# Fitting a minibinder to a mixed aromatic and polar surface

How do you cover a protein surface where aromatic rings sit right beside charges and amides? Burying the rings is generally favorable, but each polar group taken out of water needs a new partner. That is our problem with the Activator of Hsp90 ATPase homologue 1/2-like C-terminal domain-containing protein from Ktedonobacterales.

Here is the target: MPEESVTTPKIELMHIELEVPLNFTPARVFKALTQEIDAWWDKEYSTVKRGKVILEVELGKRLYEDWGHGNGTVFGMVTTVEKDKVLEIEGHLGMDKPAQGLLRFELVAQGTATLLKVTHRATGIIRPYAIHVFAQGWKNLFEVRLPAYLEQQEP

And here is our 69-residue starting minibinder: MRKYTLEQAIDLGEKRAEKYFENNPDKIGDINDEKAKIAVQLQFMTYLYYTLGRKIDEDEFKSLLEELQ

Predicted structure:
Amino acid sequence: MPEESVTTPKIELMHIELEVPLNFTPARVFKALTQEIDAWWDKEYSTVKRGKVILEVELGKRLYEDWGHGNGTVFGMVTTVEKDKVLEIEGHLGMDKPAQGLLRFELVAQGTATLLKVTHRATGIIRPYAIHVFAQGWKNLFEVRLPAYLEQQEP
Amino acid sequence: MRKYTLEQAIDLGEKRAEKYFENNPDKIGDINDEKAKIAVQLQFMTYLYYTLGRKIDEDEFKSLLEELQ
């Protein structure tokens, strides 16, 4: 080769979008998405500690896994809150650090129902499999587990 | 009668899963396609092993590998 082999890590972009129609009000969906997140979040996506997933819905607060005794790990920080309408969380969200992403939830009222829009945008040194894993993971969480949880909770 | 070491099996599984999605891009995110689910599980276990340094179930991995051709 006429020159030394020099590798510069490539910065990649990842973009995942889904829209989930839910036959529940935005307020009901927002509560399930936040206060009740641990009840339906798939433990397969927890760390080996199998801690409780907690989402503190206040600016600058966290989405994290609590391992007890003051131990845990942070997935991201809440950077936008509009109650029953918008929630944004910024952090690694389970990706290889130093990748950073934005997870955005938008709840669009459709009469007494909700269209839940989920957007995950990320940048960094992102391995090719990440889109496969995260696309399936988000779909399982929001198209299967969340709706099933909401339906089971109905009186 | 060839046996794979764990890392040989992981490397083969990663290649098969990537090839599956190269040949089936419409299956990305398909939670109902059995082969897509197997491919993602192999990729997730590979991530656990190489990136997070966690032990994985070798027998489970090899079983999934055989299911994805």
């Amino acid at each position: 080769m006429p020159e030394e082999s020099v590798t510069t890590p490539k910065i990649e972009l990842m973009h995942i979008e889904l829209e989930v129609p839910l036959n529940f009000t935005p307020a009901r969906v927002f509560k399930a998405l936040t206060q009740e997140i641990d009840a339906w979040w798939d433990k397969e996506y927890s760390t080996v500690k199998r801690g409780k997933v907690i989402l503190e819905v206040e600016l600058g607060k966290r989405l994290y896994e609590d391992w007890g005794h003051g131990n845990g790990t942070v997935f991201g920080m809440v950077t936008t809150v509009e109650k029953d309408k918008v929630l944004e969380i910024e952090g690694h969200l389970g990706m290889d650090k130093p990748a950073q992403g934005l997870l955005r939830f938008e709840l669009v009222a459709q009469g007494t129902a909700t269209l839940l829009k989920v957007t995950h945008r990320a940048t960094g040194i992102i391995r090719p499999y990440a889109i496969h894993v995260f696309a399936q993971g988000w779909k399982n969480l929001f198209e299967v587990r969340l709706p099933a949880y909401l339906e089971q909770q109905e009186p | 009668m060839r046996k794979y070491t764990l890392e040989q099996a992981i490397d083969l599984g990663e290649k098969r899963a990537e090839k599956y999605f190269e040949n089936n891009p419409d299956k990305i995110g398909d939670i109902n396609d059995e082969k897509a689910k197997i491919a993602v599980q192999l990729q997730f276990m590979t991530y656990l092993y190489y990136t997070l340094g966690r032990k994985i179930d070798e027998d489970e991995f090899k079983s999934l590998l055989e299911e994805l051709q």

Every structure and change in binding we discuss is computed by a predictive model, not measured. Each step makes substitutions in the best design so far, which I call the baseline.

## Helix 2 and its charged surroundings

We begin with E14Q+V40L. Binder E14, on helix 1, grazes target R127, while V40, on helix 2, rests against target H132, V133 and Q136. What happens to predicted binding is that it goes down. The variant cannot be placed reliably, so we have no contacts to explain why.

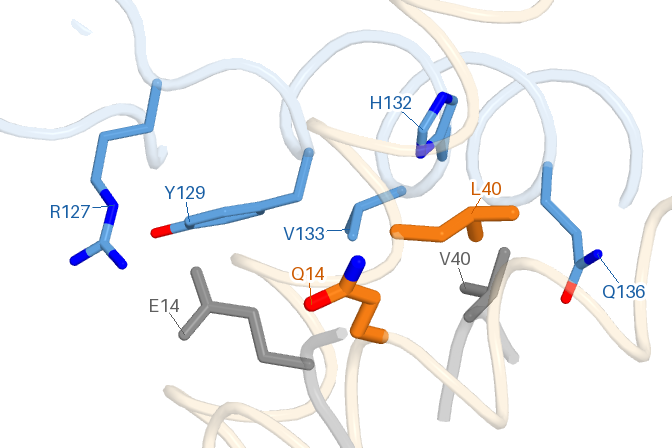
E14Q+V40L is overlaid on the baseline pose near target R127, H132 and Q136, with old side chains gray, new ones orange and target residues blue. These views use one predicted model apiece and draw its polar contacts as dashes; the text follows the consensus of the predictions, so the two can differ.

Now take V40N+Q41R. It replaces the same valine, along with its neighbor Q41, which has no steady partner. Against the baseline, the predicted advantage goes to the variant. N40 touches only target Q136, R41 forms a salt bridge with target E44, and binder E14 and Y47 gain packing. The charge pair may help seat helix 2, though we cannot separate the two substitutions. We carry both forward.

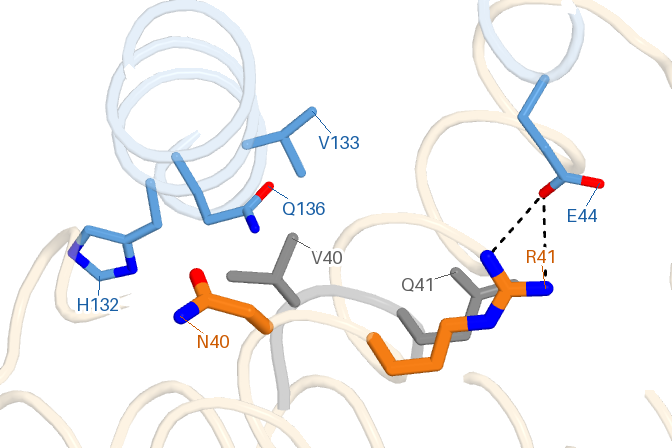
V40N+Q41R appears with target E44, H132, V133 and Q136.

In E14G+N40D, the outgoing residues lie against target Y129 and Q136, respectively. This binder is predicted to underperform the baseline, and its placement is uncertain. Glycine may loosen helix 1, or aspartate may be costly to bury.

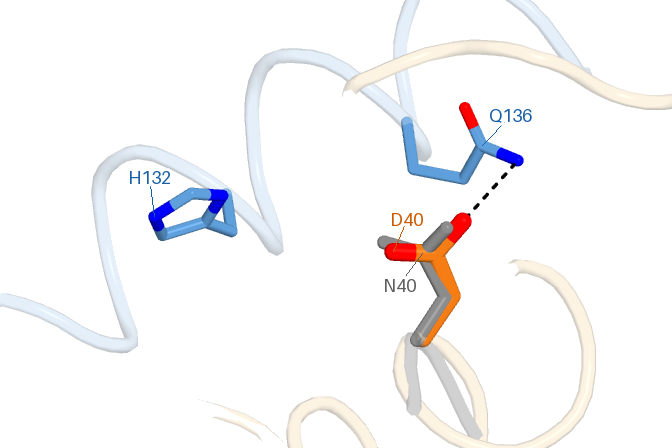
N40D sits beside target H132 and Q136.

Next comes F21Y+R54E. F21, on helix 1, leans on target H132. R54, in a loop, hydrogen bonds to the backbone of target E44 and S46, close to the like charge of target K49. Predicted binding falls, and no dependable pose emerges. Glutamate should ease the repulsion, but it cannot donate those hydrogen bonds, which may matter more.

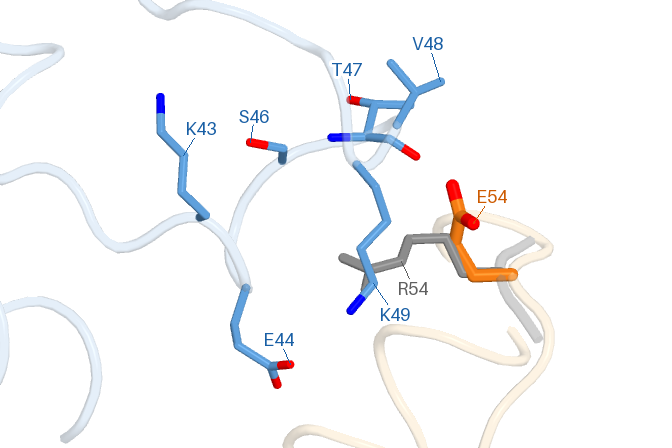
R54E is overlaid on the baseline pose near target E44, S46 and K49.

R41L+R54K changes both arginines that reach target E44, one by a salt bridge and one through the backbone. The computed comparison favors the baseline by a wide margin. Again the pose is unresolved. Leucine cannot pair with a charge and lysine offers fewer hydrogen-bonding directions than arginine, so two anchors may weaken together.

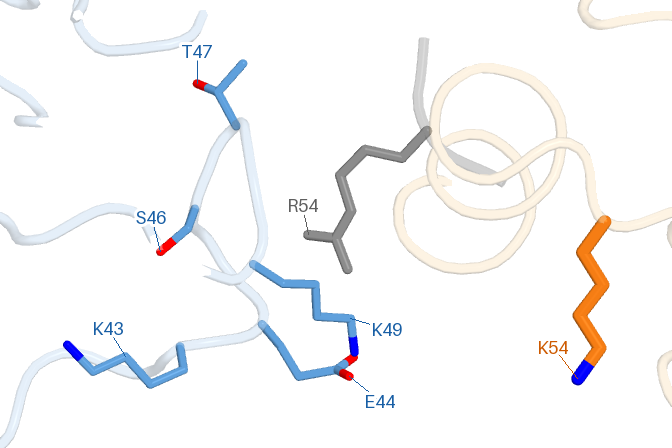
R54K is overlaid on the baseline pose near target E44, S46 and T47.

## Around the target's Y129 helix

Consider E18L+Q43L. E18, on helix 1, touches target P128, while Q43, on helix 2, lies against target Y129 and H132 and hydrogen bonds to the histidine. This binder is predicted to outbind the baseline by a long way. The leucines keep the same packing partners, and the hydrogen bond disappears. My inference is that these rings suit a nonpolar cover, which costs less to take out of water. The pair joins the baseline.

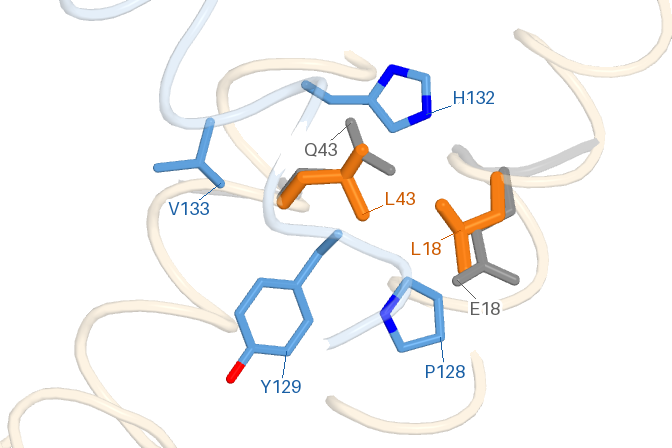
E18L+Q43L is shown with target P128, Y129 and H132.

L43M+T51V alters that leucine over target Y129 and H132, plus T51 farther along helix 2, which touches target M95 and D96 and hydrogen bonds to D96 and Y129. Modelled binding drops sharply. M43 keeps both partners, but V51 retains only packing against target D96. Valine resembles threonine without its hydrogen-bonding ability, so I suspect the missing hydroxyl, although methionine's flexibility could also cost something.

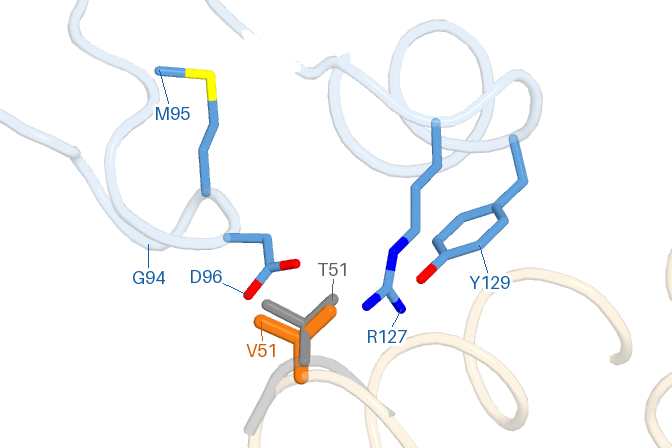
T51V appears among target M95, D96, R127 and Y129.

With G29F+N40F, we replace a loop glycine that skims target A135, Q136 and K139, and the asparagine resting on Q136. The predicted advantage lies heavily with the baseline. F29 meets target A135 and K139, and F40 meets V133 and Q136. This added packing does not explain the loss; perhaps the loop needs glycine's backbone freedom, or the rings crowd the interface.

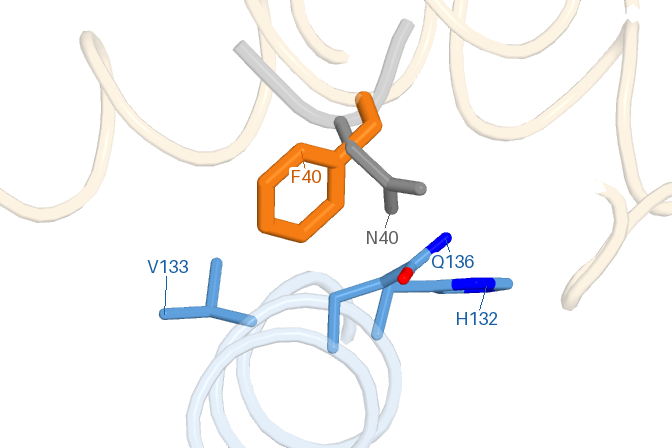
N40F is drawn with target H132, V133 and Q136.

In that same binder loop we try I28T+I31L, where the isoleucines touch target H132 and K139, respectively. The variant is expected to outbind the baseline. T28 contacts target I131 and H132 and hydrogen bonds to the histidine, while L31 spans target Q136, K139 and N140. A polar partner for the histidine and a better-fitting branch could both contribute. This becomes our baseline.

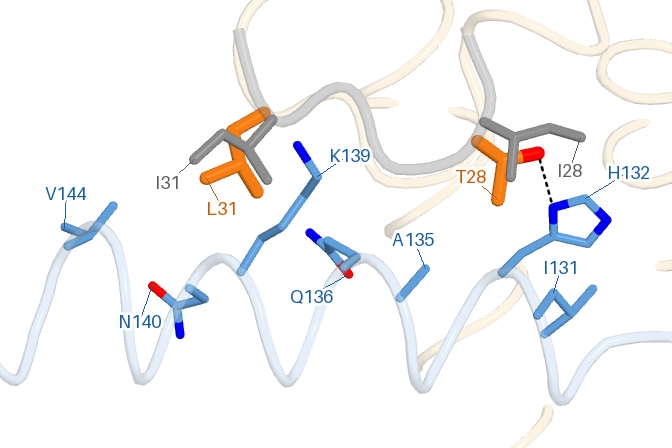
I28T+I31L lies alongside target I131, H132, Q136, K139 and N140.

## The ends of helix 2 and the patch near target E44

E34P+Y50E changes opposite ends of helix 2. E34 has no lasting target contact, and Y50 only brushes target R127 and Y129. Predicted binding stays put, so the baseline stands. P34 remains out of contact and E50 forms a salt bridge with target R127, while binder L18 gains target Y129 and binder T51 loses M95. The bridge may merely repay the cost of displacing water.

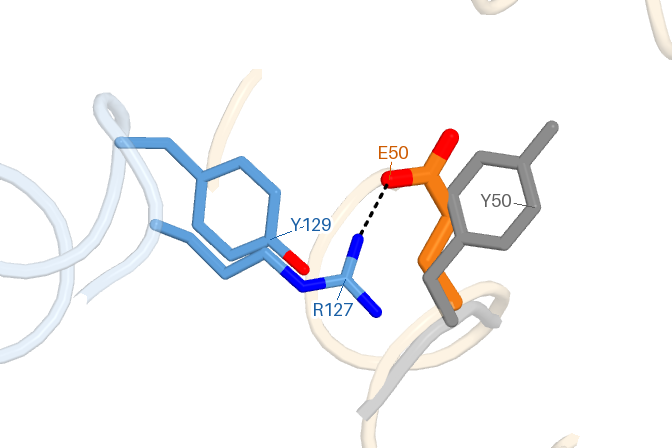
Y50E is shown beside target R127 and Y129.

Now L52M+R54G. L52, on helix 2, lightly touches target S46, T47 and G94; R54 holds the backbone of target E44 and S46 and rests on T47. Here the prediction favors the baseline. M52 reaches target T47, but G54 makes no steady contact, and binder T51 loses its hydrogen bond to target D96. Methionine's packing probably cannot make up for the arginine's hydrogen bonds.

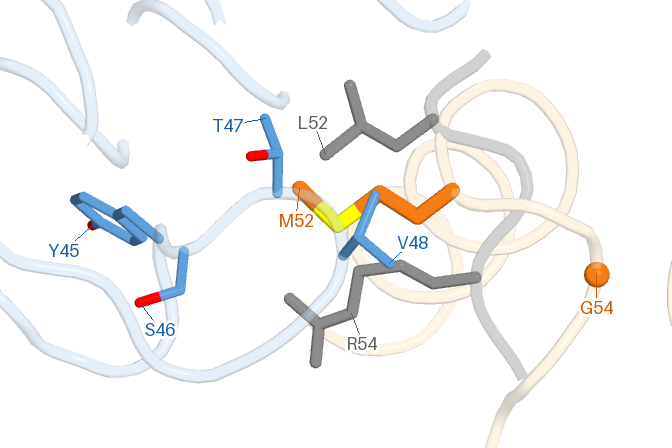
L52M+R54G appears near target S46 and T47, with the old binder overlaid on the new pose.

Y50E+L52K replaces two marginal contacts, the tyrosine near target R127 and Y129 and the leucine near target S46, T47 and G94. This binder matches the baseline in the prediction, and we do not keep it. E50 pairs with target R127 and hydrogen bonds to Y129, while K52 lies against target T47. Contacts lost by binder T46 and T51 may offset those gains.

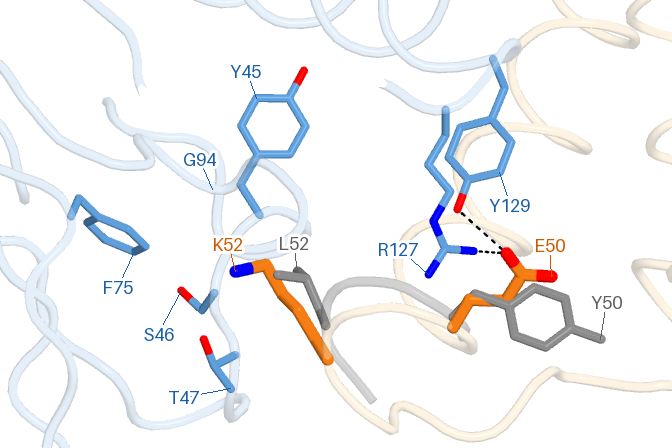
Y50E+L52K is drawn with target T47, R127 and Y129.

Our next step is R41Y+F44Y. Binder R41 has its salt bridge to target E44, and binder F44, a helical turn away, covers target E44 and Y45. Computed binding declines. Y41 finds no stable partner, while Y44 keeps target Y45 and hydrogen bonds to the backbone of E44. That bond may be too little compensation for the lost charge pair.

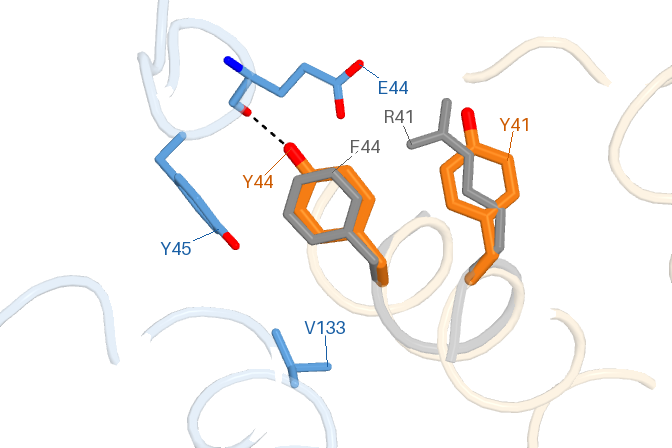
R41Y+F44Y is shown near target E44, Y45 and V133.

In L48Q+Y50E, both outgoing helix 2 residues make glancing contacts, L48 with target E44 and Y50 with target R127 and Y129. Variant versus baseline is a predicted tie, and the baseline stays. Q48 hydrogen bonds to the backbone of target E44, and E50 again pairs with R127. That bridge has now appeared with three different companion substitutions, suggesting it offers little net benefit.

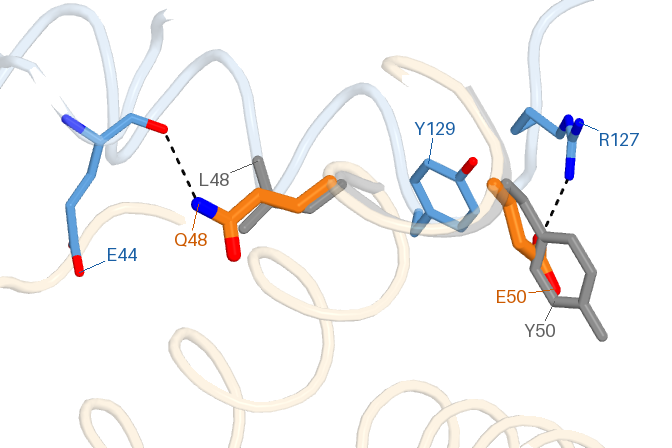
L48Q+Y50E appears with target E44, R127 and Y129.

## The aromatic center and the adjoining loop

Take L18F+Y47L. L18 sits against target P128. Binder Y47, on helix 2, nestles among target G94, Y129, V133 and F134, hydrogen bonding to the glycine's backbone. The variant is predicted to fall far short of the baseline. F18 adds target Y129 and H132, but L47 hardly reaches the tyrosine's partners. Leucine probably lacks both the length and the hydroxyl for this pocket, though F18 may also disturb the fit.

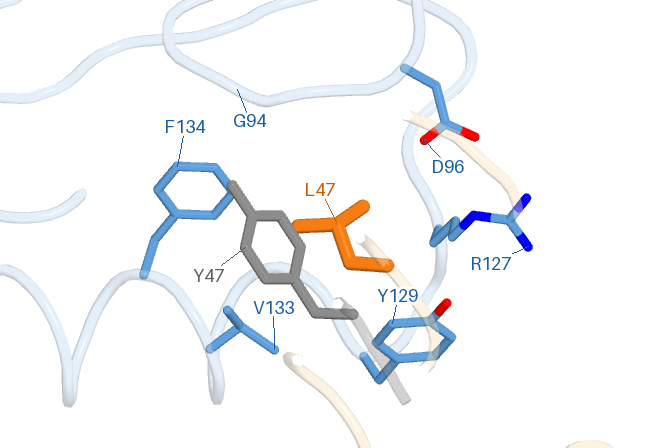
Y47L is shown among target G94, Y129, V133 and F134.

L18Y+L43A changes the leucines covering target P128, Y129 and H132. Predicted binding goes down steeply. Y18 still touches target P128, but A43 keeps only Y129, and binder T51 loses its hydrogen bond to that tyrosine. Alanine may leave a gap, while the larger ring at 18 gains no new partner.

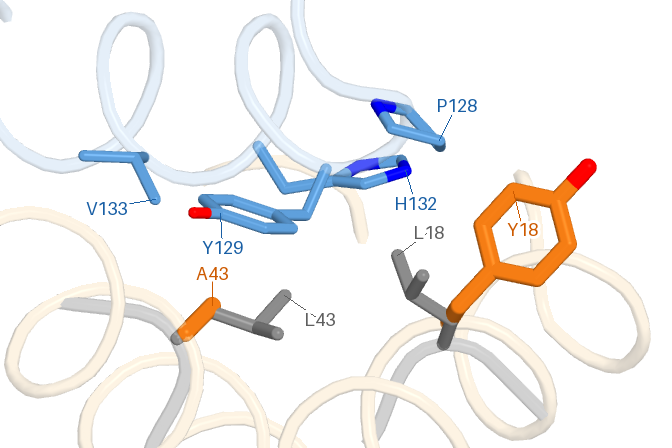
L18Y+L43A is drawn beside target P128, Y129 and H132.

F21M+F44I exchanges two binder rings, one against target H132 and the other against target E44 and Y45. The baseline has a large predicted advantage. M21 keeps the histidine, but I44 only skims target E44 and V133, and binder T28 lets go of H132. Broad, flat side chains may support the surrounding contacts better than these replacements.

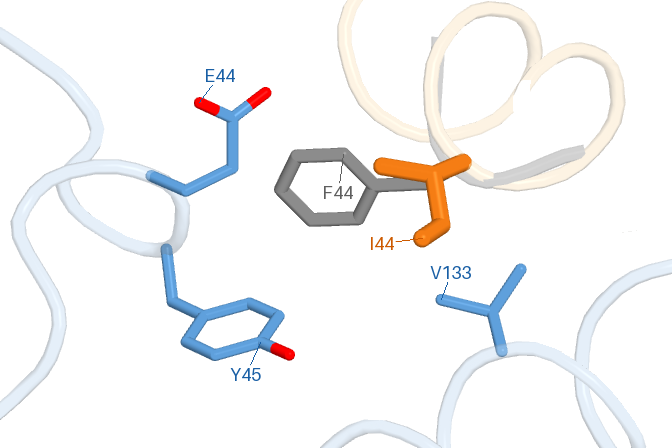
F44I appears near target E44, Y45 and V133.

In L31Q+N40Y, the outgoing leucine spans target Q136, K139 and N140, and the asparagine touches Q136. This binder is expected to underperform the baseline badly. Y40 contacts target H132 and Q136, Q31 has no steady partner, and binder T28 again loses the histidine. Glutamine may prefer water, or the tyrosine may displace the loop.

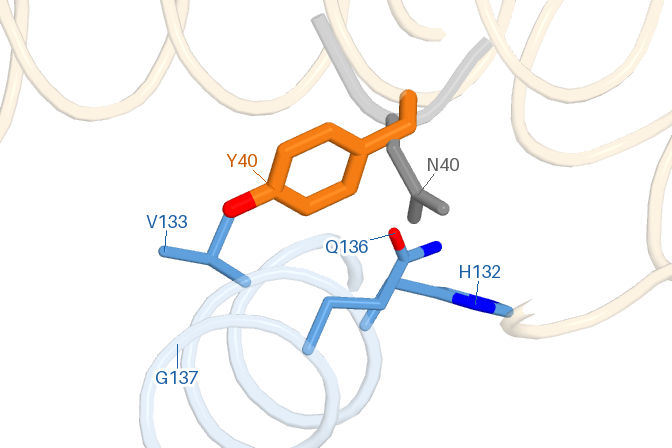
N40Y is shown with target H132, V133 and Q136.

## The whole interface

The best design carries E18L+I28T+I31L+V40N+Q41R+Q43L. It is predicted to bind far better than the start, and its interface is modelled with confidence.

Here is its sequence: MRKYTLEQAIDLGEKRALKYFENNPDKTGDLNDEKAKIANRLLFMTYLYYTLGRKIDEDEFKSLLEELQ

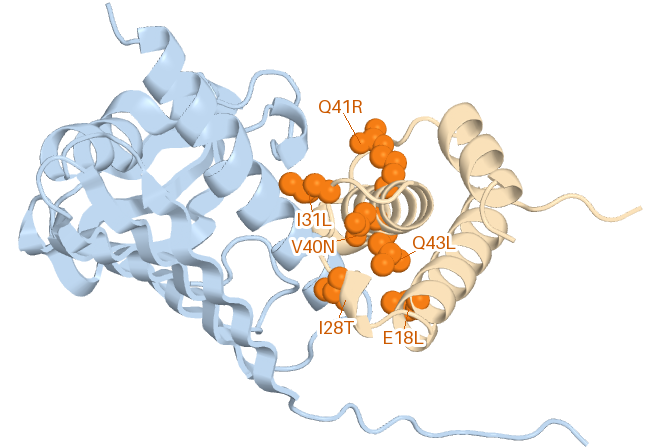
The final complex shows the target in pale blue and the binder in pale orange, with side chains that differ from the start as orange spheres.

So what does this target want? Our substitutions came in pairs, so preferences at single positions remain inferences. Over target P128, Y129 and H132, the predictions favor a fitted nonpolar cover: leucines at binder positions 18 and 43, with phenylalanine at 21. They also favor phenylalanine at binder 44 against target Y45, tyrosine at binder 47 reaching target G94, and leucine at binder 31 along target Q136, K139 and N140.

Around that packing, they favor well-placed polar groups on the binder: T28 for target H132, T51 for target D96 and Y129, a compact, neutral N40 beside target Q136, R41 for the charge of target E44, and R54 for the nearby backbone.

The predictions argue against replacing those arginines, shortening binder positions 43 or 47, or putting aromatic bulk at 18, 29 or 40. Extra polar contacts from binder positions 48 and 50 bring no predicted gain, so preserve the fitted center and its polar anchors before adding bonds at the edge.